Target, arylamine N-acetyltransferase from Staphylococcaceae: MIKEMDRFLGNPSGGLDEYISSYMKRVPFENIDVQNEVPISLALEDIFDKIIICGRGGFCYEMNTLFRQYLNAKGYNAYNVSATVKHPDGWTREGSHMSTLVKSDDLYVADVGFGDLPLKAMPIRPVEEAVVIDDVNGRYRAVETDSGFEVQKDGGEGFETLYRGGFTPREIEDFQDNLEYNQHHPDSIFVRKLIVTQPKSDGRVSMSESSLTITKHGEKEKFEVNRHNYGKFLNDHFNLNVEVKRLEK

Starting binder, an 88-residue minibinder: QLTKKEKFKRFFFFFKRLLRIFADENDGDENSRSFRFFLKNFKKFYKRLMGDDDDDDYESYMFRFFRYFFKYFGFKNPRDFFDFFLKR

A model of the two together, with the target as the first chain:
């Protein structure tokens, strides 16, 4: 397992930041199995087969479970925690996200499954000692709160919360109810929309059922998605080779 | 007489032909497109494995790929297919 992960990731050796960037640059966030009504397994062996052997991306739960295992095998004290995403209209379901923390000289957020995070680890600090991570996609930080931590992004008028998290180590079974919701419930955004997104060295690329958005150094270019071009977009921008049944109608 | 690499190369070309036959028999069907996508993924995986001459997990990774492939399409007994081919 670990030898094939090393090979897939380009044999990274430069520490935590390199493991994060190597993973995020090769493994896109995608909900194609949900869109195709293919069941999602949280068994580590099934995640490995999907992502590493067969070249797919996945959900936050899949991506962070696999990454935590990889970091543990590399000698890091890594563990998964529950988190709750904030949208402009308020907090989503409790436990709607899984994050990865690494305990070393600091406590770091090493989250590879959220989609909109920097390619580096973020030390969790009191807000008065916060470390701002400058990334091509924005400015980010992780801060302590009374009940846990928050991951935040600069929105131009100050830092805004992307999600809040706890420090309690969580097991994959703790996420099963939210996975069921995000696979089947008509109110889940993952049931309603195709979402494929990946950070790039110069920005990011994101695709829905209707559009592909390429962001380079803050400048956006948008393209229509249809049944004739989506396969090429998935291959060229995400290195994905998979049918999207919704788009073949 | 044949190295692991040569046995795998012969299996790759056999399986590649098998996927093309399946794709042609289902032409115009959504499964035909899925077979072509899996062939692309199989070729990428093959290139990664061929870069490591001393990988003791070679057969295990091949089995895992075909297990995922057969599970995705609902084929039964991918282990039996893999074992039959490798013993030849």
């Amino acid at each position: 397992m670990i030898k094939e992960m090393d090979r897939f990731l380009g044999n990274p050796s430069g520490g935590l930041d390199e493991y994060i960037s190597s993973y995020m640059k090769r493994v896109p966030f995608e909900n194609i199995d949900v869109q195709n009504e293919v069941p999602i397994s949280l068994a580590l062996e099934d995640i490995f087969d999907k992502i590493i052997i067969c070249g797919r991306g996945g959900f936050c739960y899949e991506m962070n479970t696999l990454f935590r295992q990889y970091l543990n095998a590399k000698g890091y004290n890594a563990y998964n925690v529950s988190a709750t995403v904030k949208h402009p209209d308020g907090w989503t379901r409790e436990g709607s996200h899984m994050s990865t923390l690494v305990k070393s000289d600091d406590l770091y957020v090493a989250d590879v499954g959220f989609g909109d995070l920097p390619l580096k680890a973020m030390p969790i600090r009191p807000v008065e000692e916060a470390v701002v991570i400058d990334d091509v996609n924005g400015r980010y930080r992780a801060v302590e709160t009374d009940s846990g931590f928050e991951v935040q992004k600069d929105g131009g008028e100050g830092f805004e919360t992307l999600y809040r998290g706890g420090f309690t180590p969580r097991e994959i079974e703790d996420f099963q109810d939210n996975l069921e919701y995000n696979q089947h419930h008509p109110d889940s955004i993952f049931v309603r929309k195709l979402i494929v997104t990946q950070p790039k060295s110069d920005g990011r690329v994101s695709m829905s059922e209707s559009s592909l958005t390429i962001t380079k150094h803050g400048e956006k270019e948008k393209f229509e998605v249809n049944r004739h071009n989506y396969g090429k977009f998935l291959n060229d921008h995400f290195n994905l080779n998979v049918e999207v049944k919704r788009l073949e109608k | 007489q044949l190295t692991k690499k040569e046995k795998f190369k012969r299996f790759f070309f056999f399986f590649k032909r098998l996927l093309r036959i399946f794709a042609d028999e289902n032409d115009g069907d959504e499964n035909s497109r899925s077979f072509r996508f899996f062939l692309k993924n199989f070729k990428k995986f093959y290139k990664r494995l061929m870069g490591d001459d001393d990988d003791d997990d070679y057969e295990s990774y091949m089995f895992r790929f075909f297990r995922y492939f057969f599970k995705y399409f609902g084929f039964k007994n991918p282990r039996d297919f893999f074992d039959f081919f490798l013993k030849r």

The binder's second helix lay along a target loop from Asn239 to Glu243, while its third faced an acidic target helix bearing Glu45, Asp46 and Asp49, beside nonpolar Ile53 and Cys54. Nothing here was made or assayed, so all structures and outcomes are computed.

The first step was K44T+Y68W. Binder Lys44 had hydrogen-bonded to target Asn239, and binder Tyr68 had rested against target Asp49, Lys50 and Cys54. Once these swaps were introduced, predicted binding became far weaker. No reliable placement emerged; threonine may have been too short, or tryptophan too bulky.

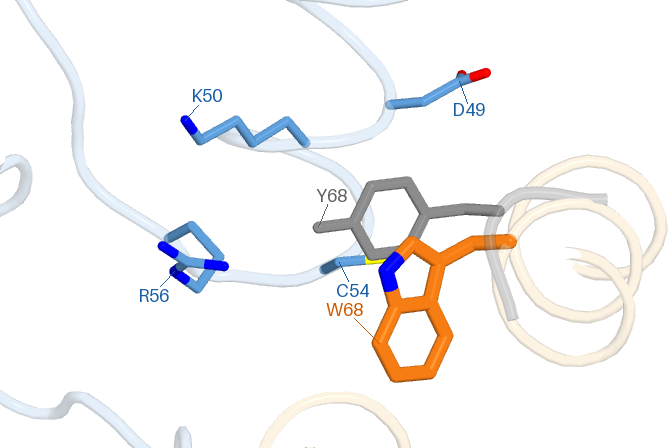
Y68W overlaid on the earlier pose near target Asp49, Lys50, Cys54 and Arg56, with the old side chain gray, the new orange and the target blue. Each close-up shows one of several predicted models, with close polar atoms joined by dashes; the text counts only contacts that most of the models share.

K40Q+N41V changed neighbors at target Asn241, which binder Lys40 had touched and binder Asn41 had hydrogen-bonded. Relative to the running best, the pair seemed to disfavor the modelled complex. Its geometry was uncertain, but valine's side chain cannot form asparagine's hydrogen bonds.

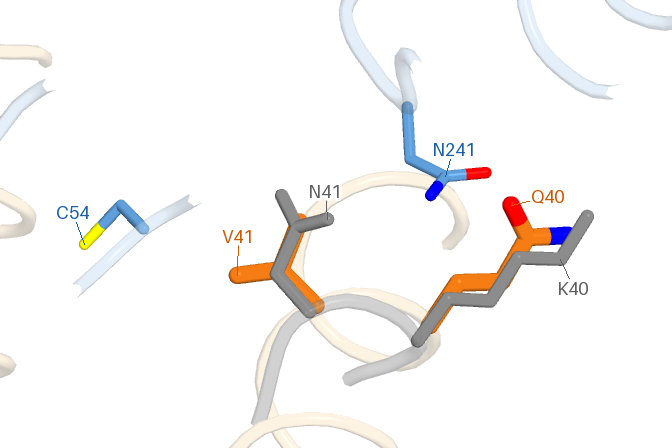
N41V and K40Q near target Cys54 and Asn241.

K40S+R48I replaced Lys40 again, along with binder Arg48, which had salt-bridged to target Glu4, touched Arg7 and Phe8, and hydrogen-bonded to Ile52's backbone. The swaps greatly weakened predicted binding. The pose was unresolved, and isoleucine plausibly lacked the necessary reach and charge.

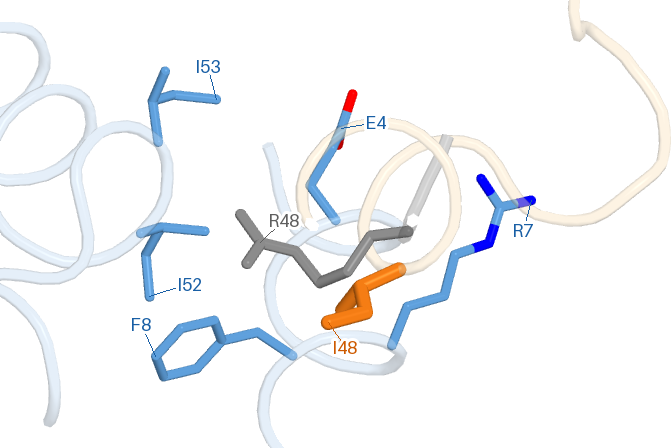
R48I near target Glu4, Arg7, Phe8, Ile52 and Ile53.

Next came R33K+R64G. Binder Arg33 had paired with target Glu243 and Glu248, while binder Arg64 had engaged target Glu45, Phe48 and Asp49. Carrying both swaps, the binder was expected to bind far worse, and it could not be placed reliably. Lysine keeps the charge, so I suspect glycine, which removes the side chain and destabilizes helices.

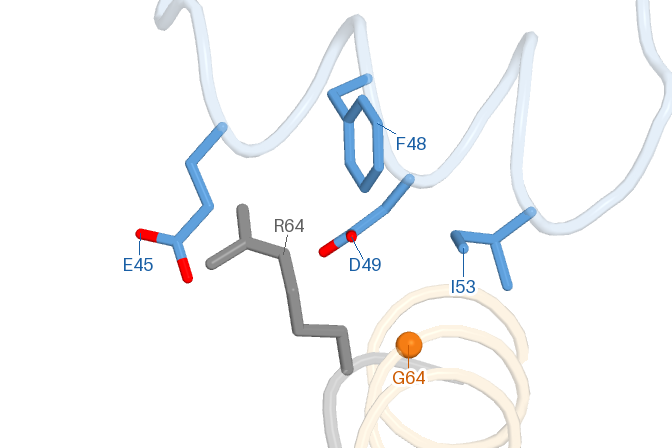
R64G near target Glu45, Phe48, Asp49 and Ile53.

R48H+L49E altered binder Arg48, the partner of target Glu4, and binder Leu49, which had only grazed target Glu4 and Arg7. With these introduced, the binder became much weaker in prediction, with no dependable pose. Short, mostly neutral histidine probably could not replace arginine, though the new glutamate may also have hurt.

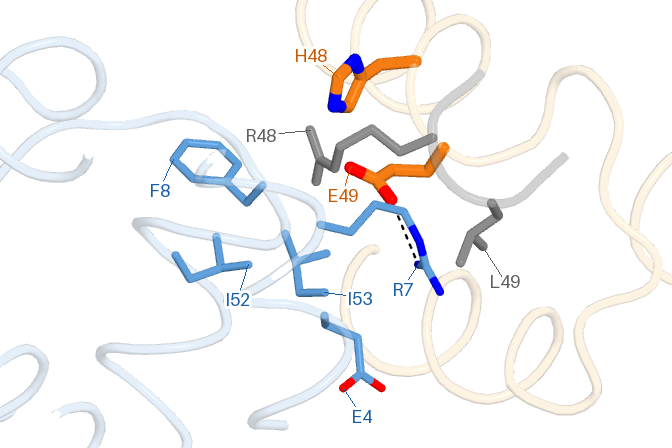
R48H and L49E near target Glu4, Arg7, Phe8, Ile52 and Ile53.

R64G+Y68H changed binder residues that had both contacted target Asp49. Relative to the running best, it seemed to strongly disfavor the computed complex. Contacts were indeterminate, but losing a salt bridge while shrinking the neighboring ring could have left this helix poorly covered.

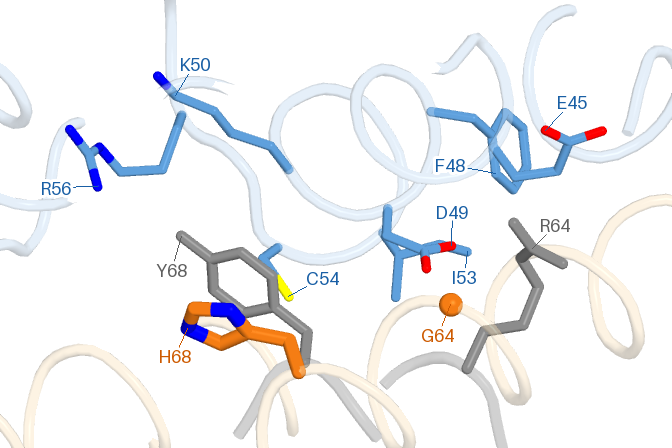
R64G and Y68H overlaid on the earlier pose near target Glu45, Phe48, Asp49, Lys50, Ile53, Cys54 and Arg56.

R67E+K71E reversed the charges of binder Arg67 and Lys71, both salt-bridged to target Asp46. This sharply weakened predicted binding. No trustworthy arrangement was found, and repulsion from the acidic target helix was the likely cause.

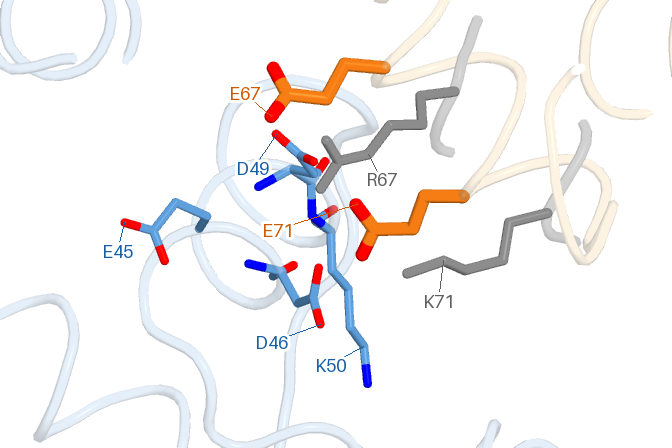
R67E and K71E overlaid on the earlier pose near target Glu45, Asp46, Asp49 and Lys50.

K44T+R64S revisited the binder's links to target Asn239 and Asp49. Carrying it, the binder was predicted to bind far worse than the running best, without a settled pose. Both replacements were probably too short, though neither was tried alone.

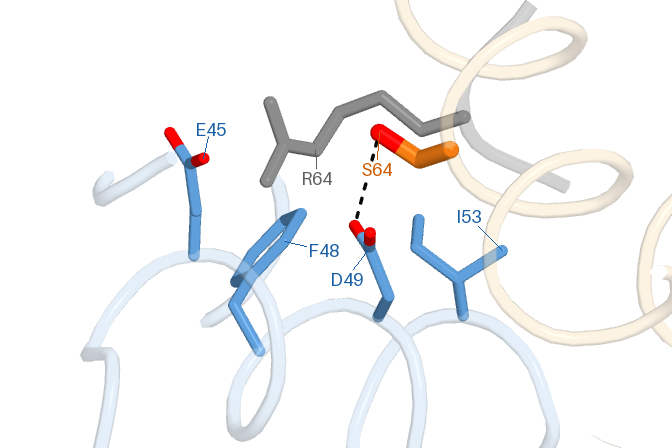
R64S near target Glu45, Phe48, Asp49 and Ile53.

N41W+L49F put aromatic rings at binder Asn41, the partner of target Asn241, and at the barely engaged binder Leu49. Once they were introduced, modelled binding became far weaker. The placement was unreliable; tryptophan may have crowded a spot suited to a small amide.

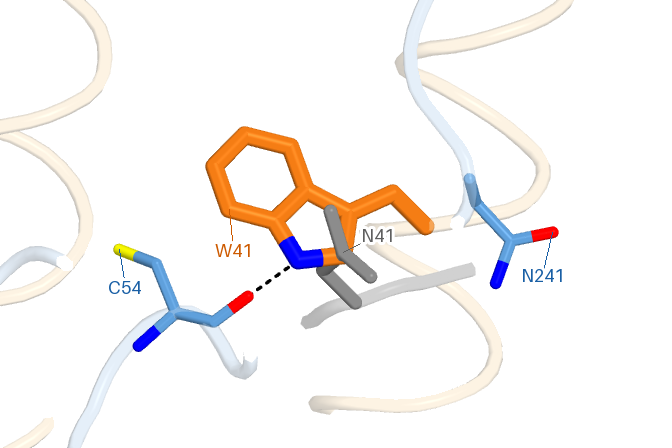
N41W near target Cys54 and Asn241.

In F45M+D55E, binder Phe45 had leaned on target Ile53, and binder Asp55 had paired with target Arg7. The swaps seemed to leave predicted complex formation about unaffected, so they were not kept. Met45 only brushed Ile53, while Glu55 retained the salt bridge and lay against Arg7. Binder Arg64 gained contact with Ile53, but binder Arg48 lost target Glu4 and Phe8. Gains and losses may have canceled.

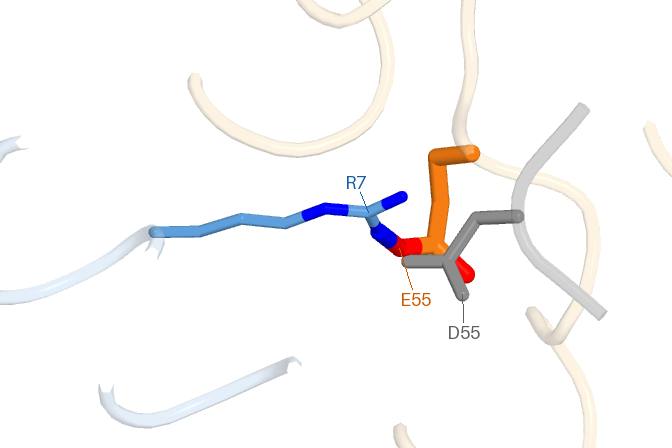
D55E near target Arg7, with the old binder overlaid on the new pose.

F37L+D57E changed binder Phe37, which had covered target Asn241, Val242 and Glu243, and binder Asp57, which had no stable partner. It strengthened predicted binding and became the running best. Leu37 touched the same residues and Glu57 stayed free, so the contacts did not explain the gain.

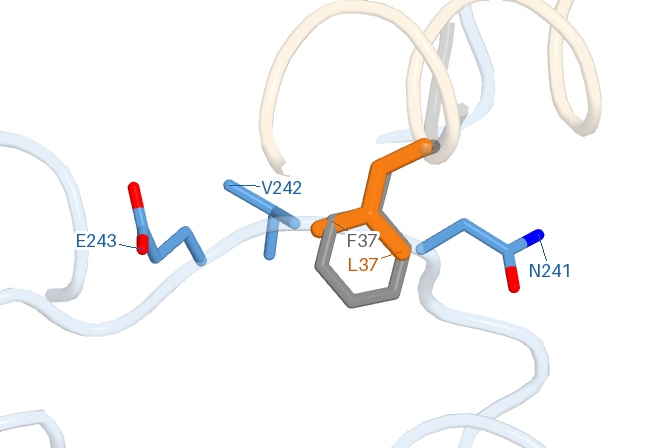
F37L near target Asn241, Val242 and Glu243.

D52Y+F65K replaced binder Asp52, salt-bridged to target Arg7, and binder Phe65, seated on target Ile53 and Cys54. Carrying these, the binder was computed to bind far worse. No clear pose remained, perhaps because lysine put a charge against a nonpolar patch.

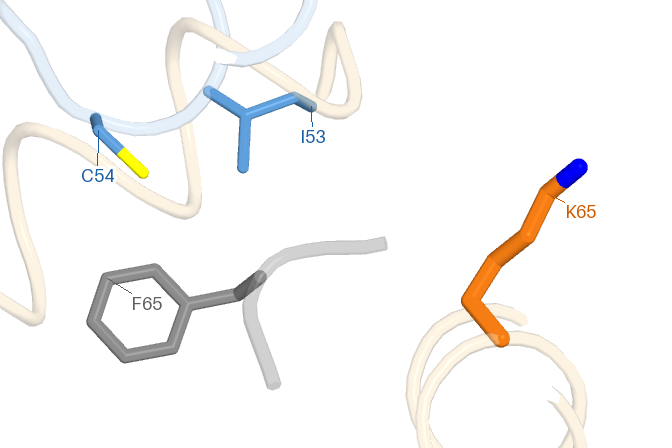
F65K overlaid on the earlier pose near target Ile53 and Cys54.

L37Y+N41D changed the binder's cover over target residues 241 to 243 and its hydrogen bonds to Asn241. Once it was introduced, the binder became far weaker in the model and had no reliable pose. Aspartate cannot donate hydrogen bonds as asparagine does, and tyrosine's hydroxyl may have fitted poorly.

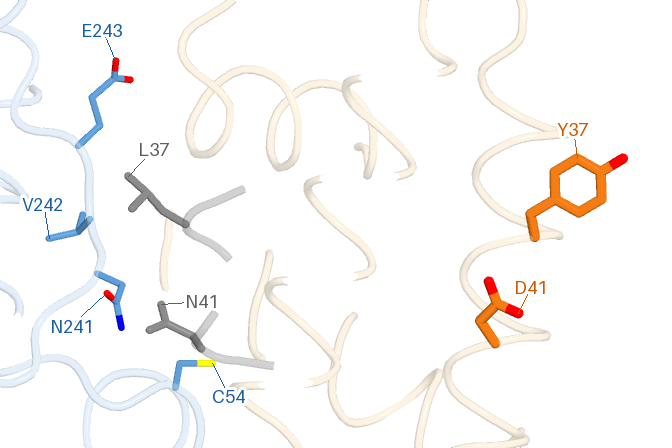
L37Y and N41D overlaid on the earlier pose near target Cys54, Asn241, Val242 and Glu243.

D52Y+K71R changed the binder's salt-bridge partners for target Arg7 and Asp46. Relative to the running best, it seemed to strongly favor the predicted complex, and both swaps were kept. Tyr52 lay against Arg7 without the salt bridge, while Arg71 kept its own and pressed against Asp46. Binder Asp55 also paired with target Lys3. Broader packing may have helped, though neither swap was isolated. The result pointed to F65K as the likelier problem in D52Y+F65K.

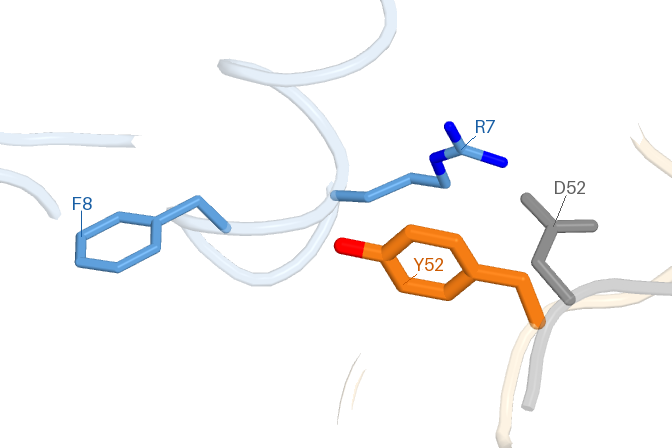
D52Y near target Arg7 and Phe8.

In R33K+E59I, binder Arg33 had paired with target Glu243 and Glu248 but sat near positively charged Arg227, while binder Glu59 had no lasting contact. The swaps strengthened predicted binding and were carried forward. Lys33 touched both glutamates but salt-bridged only to Glu248, and Ile59 remained uninvolved. Binder Asn31 gained a hydrogen bond to target Lys245, as did the backbone of binder Ser34 to Glu243. Those bonds, or less repulsion from Arg227, may have contributed.

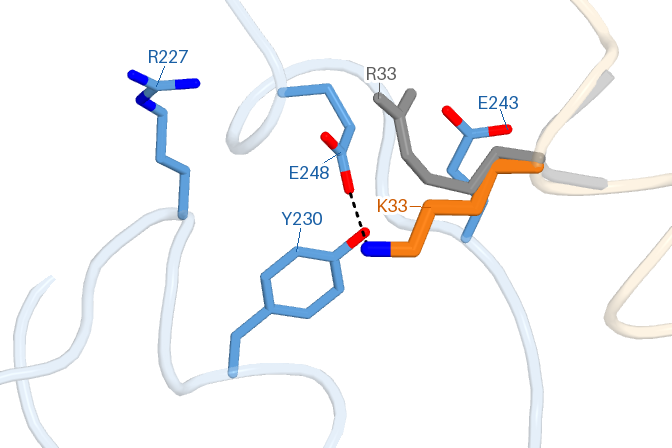
R33K near target Arg227, Tyr230, Glu243 and Glu248.

S34Q+D83E lengthened binder Ser34, hydrogen-bonded to target Glu243, and binder Asp83, which had no regular partner. Carrying them, the binder was predicted to bind far worse than the running best. Gln34 still bonded to Glu243, but the backbone bond vanished, Asn31 lost target Lys245, and Lys33 no longer lay against the target glutamates. The larger side chain may have pushed this end away.

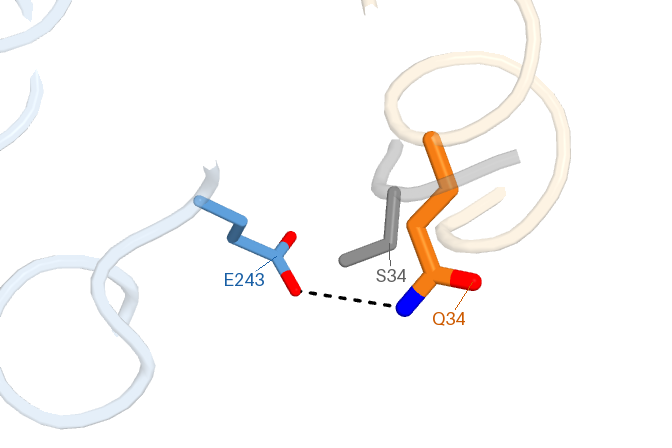
S34Q near target Glu243.

The best design overall combined F37L+D57E, D52Y+K71R and R33K+E59I, and was predicted to bind far better than the start: QLTKKEKFKRFFFFFKRLLRIFADENDGDENSKSFRLFLKNFKKFYKRLMGYDDDDEYISYMFRFFRYFFRYFGFKNPRDFFDFFLKR

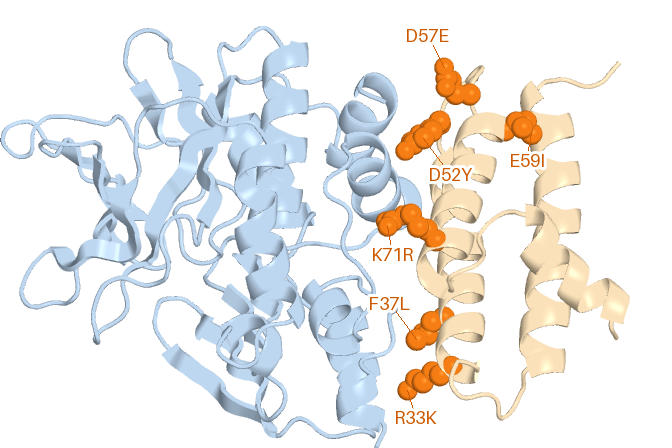
The final complex, with the target pale blue, the binder pale orange and side chains that differ from the start as orange spheres.

Since every swap came with a partner, preferences at single positions are inferences. The predictions favor long, positive binder side chains at 64, 67 and 71 against target Glu45, Asp46 and Asp49, and arginine at 48 against target Glu4. They favor binder Phe65 and Tyr68 around target Cys54, and tyrosine at 52 beside target Arg7.

Along the target loop, they favor lysine at binder positions 33, 40 and 44, a small serine at 34, leucine at 37, and asparagine at 41 to hydrogen-bond with target Asn241. They argue against acids facing target Asp46, charge over target Ile53 and Cys54, shortening the binder's Arg48 or Arg64, and added bulk at binder positions 34 and 41.